Nanobody variants against the CheW-like domain of CheA

A binder at this site faces greasy side chains, acidic groups and exposed backbone, and must compensate for the water it displaces from the polar ones. The target is the CheW-like domain of the chemotaxis protein CheA from Salmonella typhimurium.

Target sequence: ILDGMSVRVAGEVFILPLNAVMESLQPREEDLHPLAGGERVLEVRGEYLPLVELWKVFDVDGAKTEATQGIVVILQSAGRRYALLVDQLIGQHQVVVKNLESNYRKVPGISAATILGDGSVALIVDVSALQGLNRE

Starting nanobody: QVQLQESGGGLVQAGGSLRLSCAASGFGFSGDFMGWYRQAPGKEREFVAAIASIGITIYADSVKGRFTISRDNAKNTVYLQMNSLKPEDTAVYYCAARTSTYGGTPGYWGQGTQVTVSS

This is the structural model for those sequences.
């Protein structure tokens, strides 16, 4: 059983382990700062967090690519924090993680696939792995 | 509005095969998540298989090893190859898609195609 937060990026539903979720917010343009090399950081109360854009990590078509039109979830994993950009939050709930037959192991950043209570399918995110995937 | 068109259903003998197709079209379609569900008489609609735009395929336990989902991105078409069919696979099969619209539940559904497996 996993306590999770469901998020949406275009037509994909992802589950974030709730124990990794610190907070969520809608980013403002003035809080987004580019770095050398094309990466961005999000300023939150004087602290600068790497911005991980989930649509870029998984190359998802049809997502909200403008950060200010989406929602940021602040995640903590292994003592490090980062800002994860998604299209919207769906909700919190307990998820019974079942082993569906899936090839999720071929996609870095995904730890499992599951069926939600309404019959829909969601992908469980490996939050520690995401920190290293948004390098471009 | 997104439109989904199923084809490929029919009557087949147990042990046989069918290939279902679902073509998607319409304004605003992103093609992100597409899948197949089925509903037998007197039962609730159940999940069969899905393919995410990121290449992940997902199957219900009841069809593992017998059904294969695939996708042709150029045609916005998803296929369900159904092998080793059993009478309990008899159902109306629905194509469904989830787009940028809210909901864990697929937001768009096709009209359905009947699959009947005789013993």
């Amino acid at each position: 059983i996993l306590d999770g937060m469901s998020v949406r990026v275009a037509g994909e539903v992802f589950i974030l382990p709730l124990n990794a979720v610190m907070e969520s917010l809608q980013p403002r343009e003035e809080d987004l700062h580019p770095l050398a090399g094309g990466e961005r950081v999000l300023e939150v109360r004087g602290e600068y967090l790497p911005l991980v854009e989930l649509w870029k990590v998984f190359d998802v078509d049809g997502a909200k690519t403008e950060a200010t039109q989406g929602i940021v979830v602040i995640l903590q994993s292994a003592g490090r924090r980062y800002a994860l950009l998604v299209d919207q939050l769906i909700g919190q709930h307990q998820v019974v993680v079942k082993n569906l037959e899936s090839n999720y192991r071929k996609v870095p950043g995904i730890s499992a696939a599951t069926i939600l209570g309404d019959g829909s399918v969601a992908l469980i995110v490996d939050v520690s792995a995401l920190q290293g995937l948004n390098r471009e | 509005q997104v439109q989904l068109q199923e084809s490929g259903g029919g009557l087949v003998q147990a042990g046989g095969s069918l290939r279902l197709s679902c073509a998607a079209s319409g304004f605003g379609f992103s093609g992100d998540f597409m899948g197949w569900y089925r509903q037998a008489p007197g039962k609730e609609r159940e999940f069969v298989a899905a393919i995410a735009s990121i290449g992940i395929t997902i199957y219900a336990d009841s069809v593992k090893g017998r059904f294969t989902i695939s996708r042709d991105n150029a045609k916005n078409t998803v296929y369900l190859q159904m092998n080793s069919l059993k009478p309990e696979d008899t159902a109306v099969y629905y194509c469904a898609a989830r787009t940028s619209t809210y909901g864990g539940t697929p937001g768009y559904w096709g009209q359905g195609t009947q699959v009947t497996v005789s013993s």

All structures and binding outcomes here are computed, not measured. Numbering is sequential along each chain, without an antibody scheme. Each mutation is made in the template, the best nanobody so far.

1. What does Thr57Ser do in CDR2? Prediction: a loss. The backbone of Thr57 hydrogen-bonds to target Ser102 and Asn103. The serine variant cannot be placed reliably on the target, so contacts cannot explain the result.

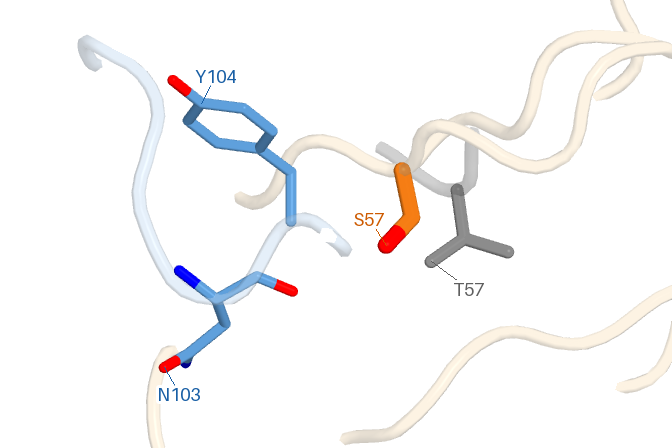
Thr57Ser near target Asn103 and Tyr104, with the old side chain gray, the new one orange and target residues blue. The close-ups each come from a single predicted structure, whose polar contacts are dashed; a bond that most other predictions lack is treated as absent in the text.

2. How does Pro106Leu fare in CDR3? Prediction: a gain, making this the template. Proline only grazes target Ser120, whereas leucine rests against it, and binder Tyr37 settles onto target Gly119. The longer side chain probably fits this loop more closely.

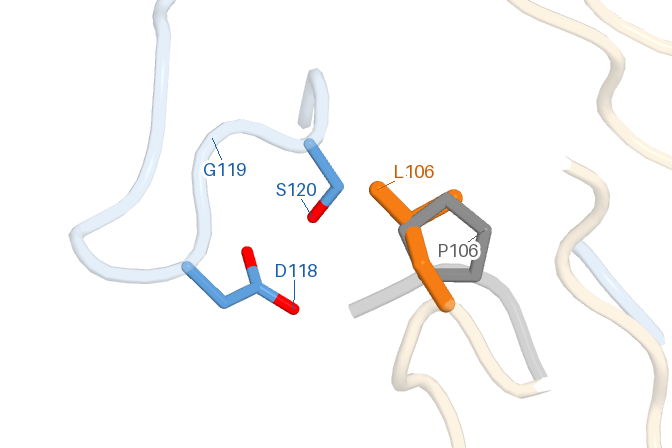
Pro106Leu beside target Asp118, Gly119 and Ser120.

3. What follows from Gly103Ser in CDR3? Prediction: little change, and the template stays. Glycine skims target Arg8, Gln88 and Ile90. Serine hydrogen-bonds to Gln88, while CDR1 adds bonds to target Gly11 and Asp61. These may only repay the cost of displacing water.

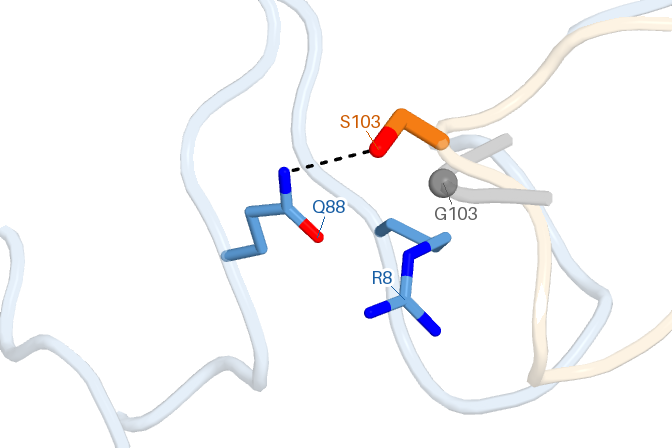
Gly103Ser with target Arg8 and Gln88.

4. Does Ile58Leu in CDR2 matter? Prediction: probably a loss, so isoleucine stays. The side chain keeps target Val121 but trades Leu100 for Ala113. Moving the branch away from the backbone may suit this hydrophobic patch less well.

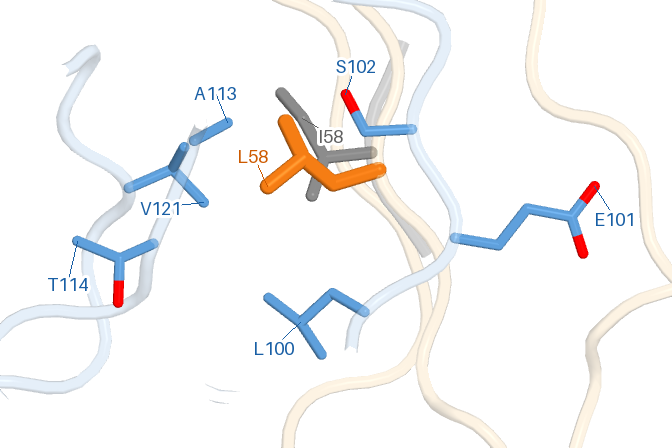
Ile58Leu among target Leu100, Ala113 and Val121.

5. What happens with Ala50Trp in CDR2? Prediction: the design loses ground. Alanine scarcely reaches target Val121, while tryptophan covers it and Ser120. However, binder Phe33 leaves Val121, and binder Ile56 and Thr57 give up contacts with target Tyr104 and Asn103, respectively. The large ring seems to displace its neighbours.

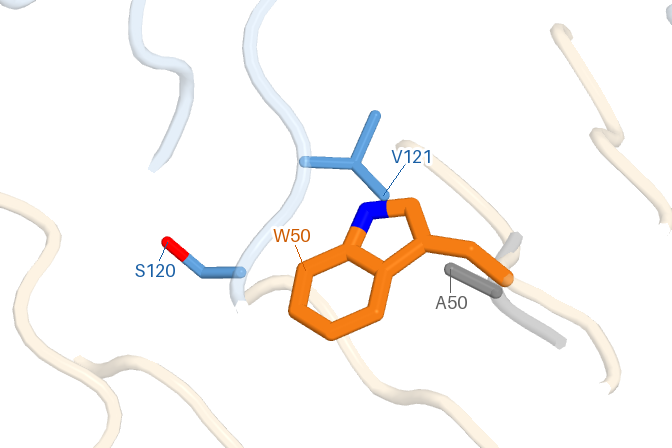
Ala50Trp beside target Ser120 and Val121.

6. How does Ile58Val in CDR2 compare? Prediction: it brings a gain and becomes the template. Both residues touch target Leu100 and Val121, so the contacts offer no explanation. Valine keeps the branch near the backbone that leucine lacks, and may fit more easily for being smaller.

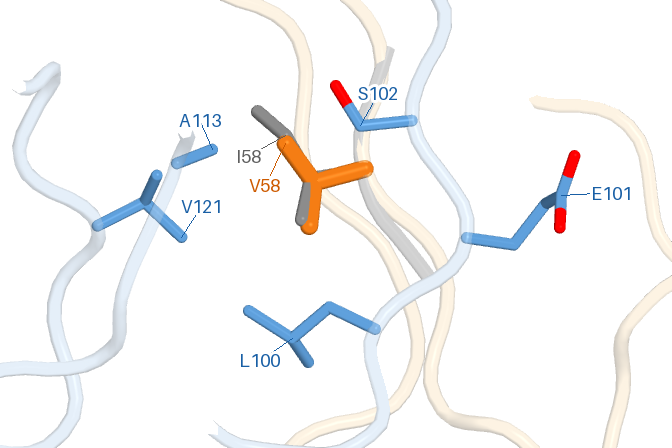
Ile58Val among target Leu100, Ala113 and Val121.

7. What does Thr57Ser do on this template? Prediction: a large loss. The backbone keeps its bond to target Ser102 but loses those to Asn103. Nearby, binder Ile54, Ile56 and Val58 lose target Leu123, Tyr104 and Val121, respectively, though other contacts form. Serine's flexibility may let CDR2 slip.

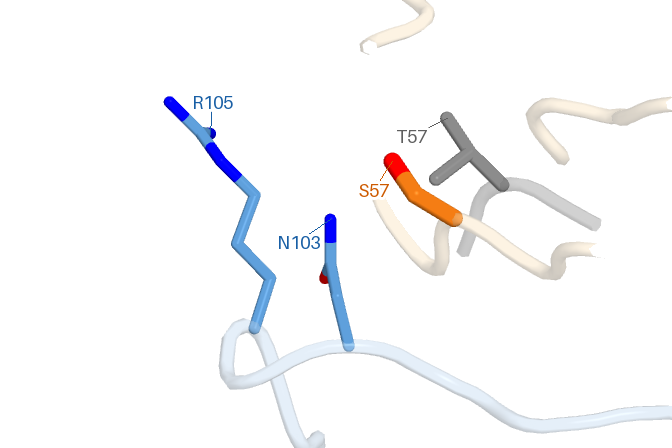
Thr57Ser near target Asn103 and Arg105.

8. What is the effect of Ser53His in CDR2? Prediction: a loss. Serine hydrogen-bonds to target Glu12 through both backbone and side chain. Histidine instead leans on Glu12 and Val60 and bonds to the backbone of target Phe58. Binder Ile54 loses its hydrophobic partners and binder Asp32 nears the like-charged Glu12, suggesting that the ring distorts the fit.

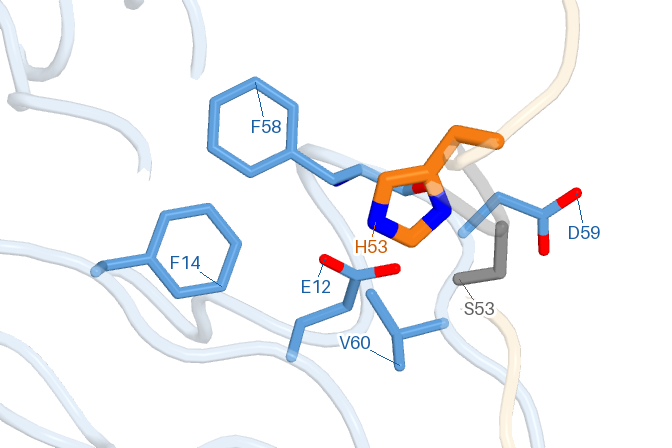
Ser53His with target Glu12, Phe58 and Val60.

9. Where does Asp32Ser in CDR1 lead? Prediction: to a large gain, which is carried forward. Either residue only brushes target Gly11 and Glu12, so direct contacts do not account for it. Removing a negative charge near Glu12 plausibly relieves repulsion.

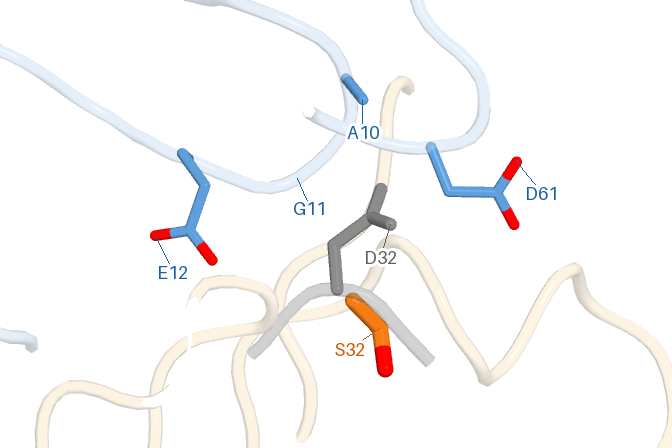
Asp32Ser near target Gly11, Glu12 and Asp61.

10. What comes of Leu106Pro in CDR3? Prediction: a loss, so leucine remains. Proline still meets target Ser120, but the backbone hydrogen bond to target Asp118 disappears, consistent with proline having no amide hydrogen. Binder Arg98 also loses its salt bridge to target Glu12, and new framework contacts apparently fail to compensate.

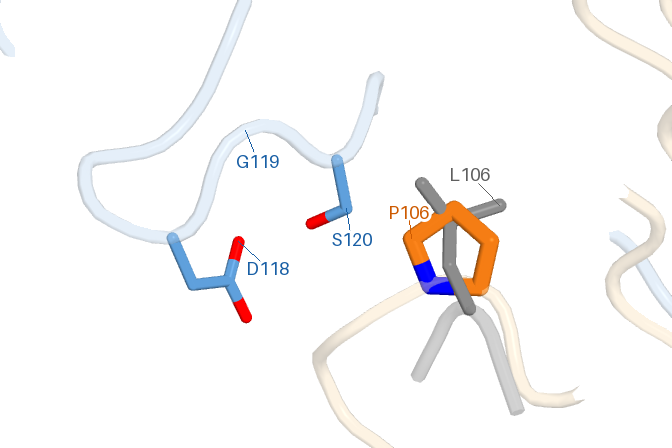
Leu106Pro beside target Asp118, Gly119 and Ser120.

11. How does the interface respond to Ile54Trp in CDR2? Prediction: with a large loss. Isoleucine nestles against target Phe58 and Leu123. Tryptophan keeps both and adds Glu12, Phe14, Val107 and Ile110. Yet binder Ile56 loses Ile110, and the salt bridge from binder Arg98 breaks, so the added bulk probably crowds the site.

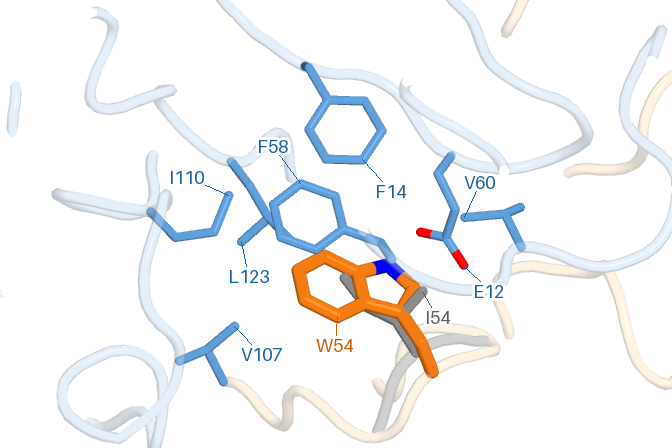
Ile54Trp among target Glu12, Phe14, Phe58, Ile110 and Leu123.

12. What about Thr57Gln in CDR2? Prediction: roughly a tie, and threonine stays. Glutamine preserves the backbone bonds to target Ser102 and Asn103. Threonine's hydroxyl and branching thus seem dispensable, provided the backbone holds its place.

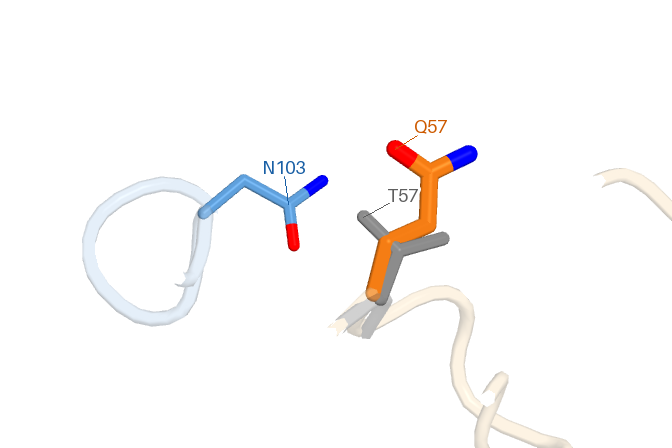
Thr57Gln beside target Asn103.

13. Does Thr99Tyr in CDR3 alter binding? Prediction: a loss results. Threonine lightly touches target Arg8, Ala10 and Gly11, and tyrosine only Gly11. The loop gains contacts with target Arg8 and Asp118, but binder Arg98 loses its salt bridge and binder Ser100 leaves Ala10. The ring may rearrange CDR3 while contributing little itself.

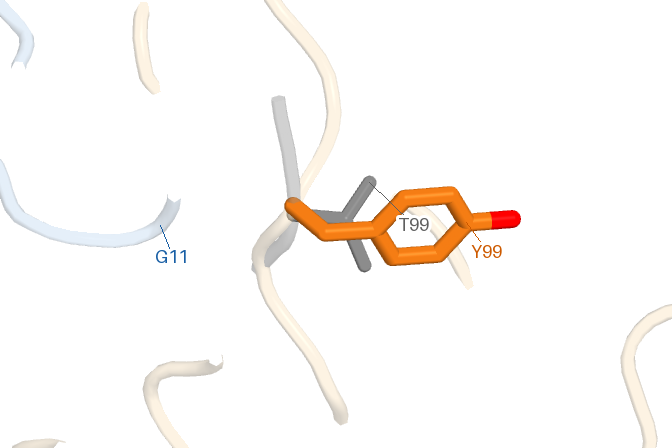
Thr99Tyr near target Gly11.

14. How does Ser30Lys fare in CDR1? Prediction: about level, leaving the template unchanged. Serine touches and hydrogen-bonds to target Asp61. Lysine keeps the contact without that bond or a salt bridge, and general charge attraction may make up the difference.

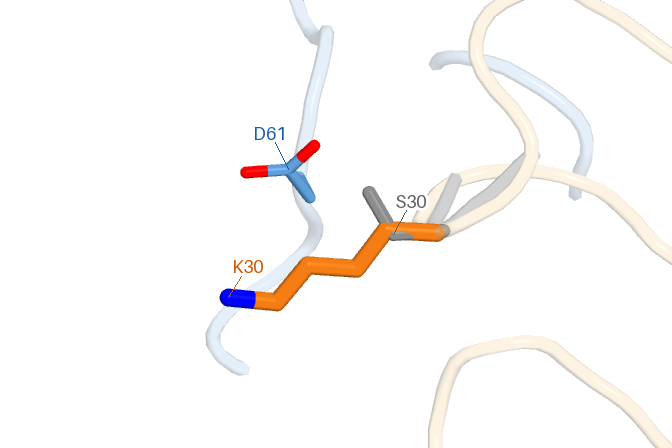
Ser30Lys beside target Asp61.

The best design overall carries Asp32Ser, Ile58Val and Pro106Leu. It shows a large predicted gain over the start, with a confidently modelled interface.

Final nanobody: QVQLQESGGGLVQAGGSLRLSCAASGFGFSGSFMGWYRQAPGKEREFVAAIASIGITVYADSVKGRFTISRDNAKNTVYLQMNSLKPEDTAVYYCAARTSTYGGTLGYWGQGTQVTVSS

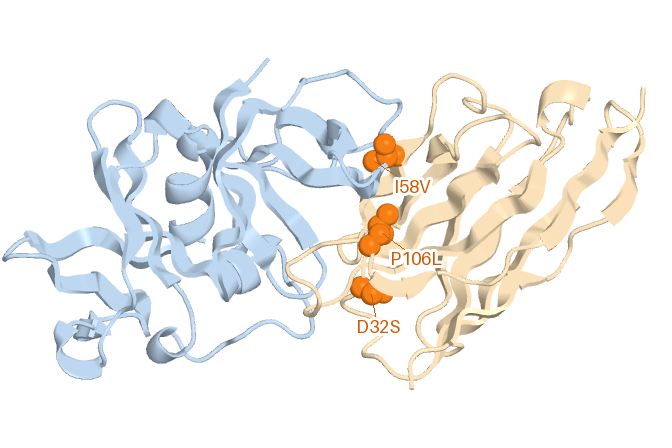
The final complex, with the target pale blue, the binder pale orange and side chains that differ from the start as orange spheres.

Against this target, the predictions favor a hydrophobic centre built around moderately sized CDR2 side chains. Binder Ile54 meets target Phe58 and Leu123, binder Ile56 meets target Tyr104, Val107, Ile110 and Leu123, and binder Val58 meets target Leu100 and Val121. The binder's Phe33 and Phe47 rings also cover Val121.

Around that centre, they favor preserving polar anchors: the binder's small Ser53 and positive Arg98 at target Glu12, threonine or glutamine at binder position 57 for backbone pairing with target Asn103, and leucine over proline at binder position 106, beside target Asp118 and Ser120. Neutral serine is preferred to aspartate at binder position 32. The models argue against serine at 57 and against the bulky rings tried at 50, 53, 54 and 99, whose new contacts come at the expense of existing ones.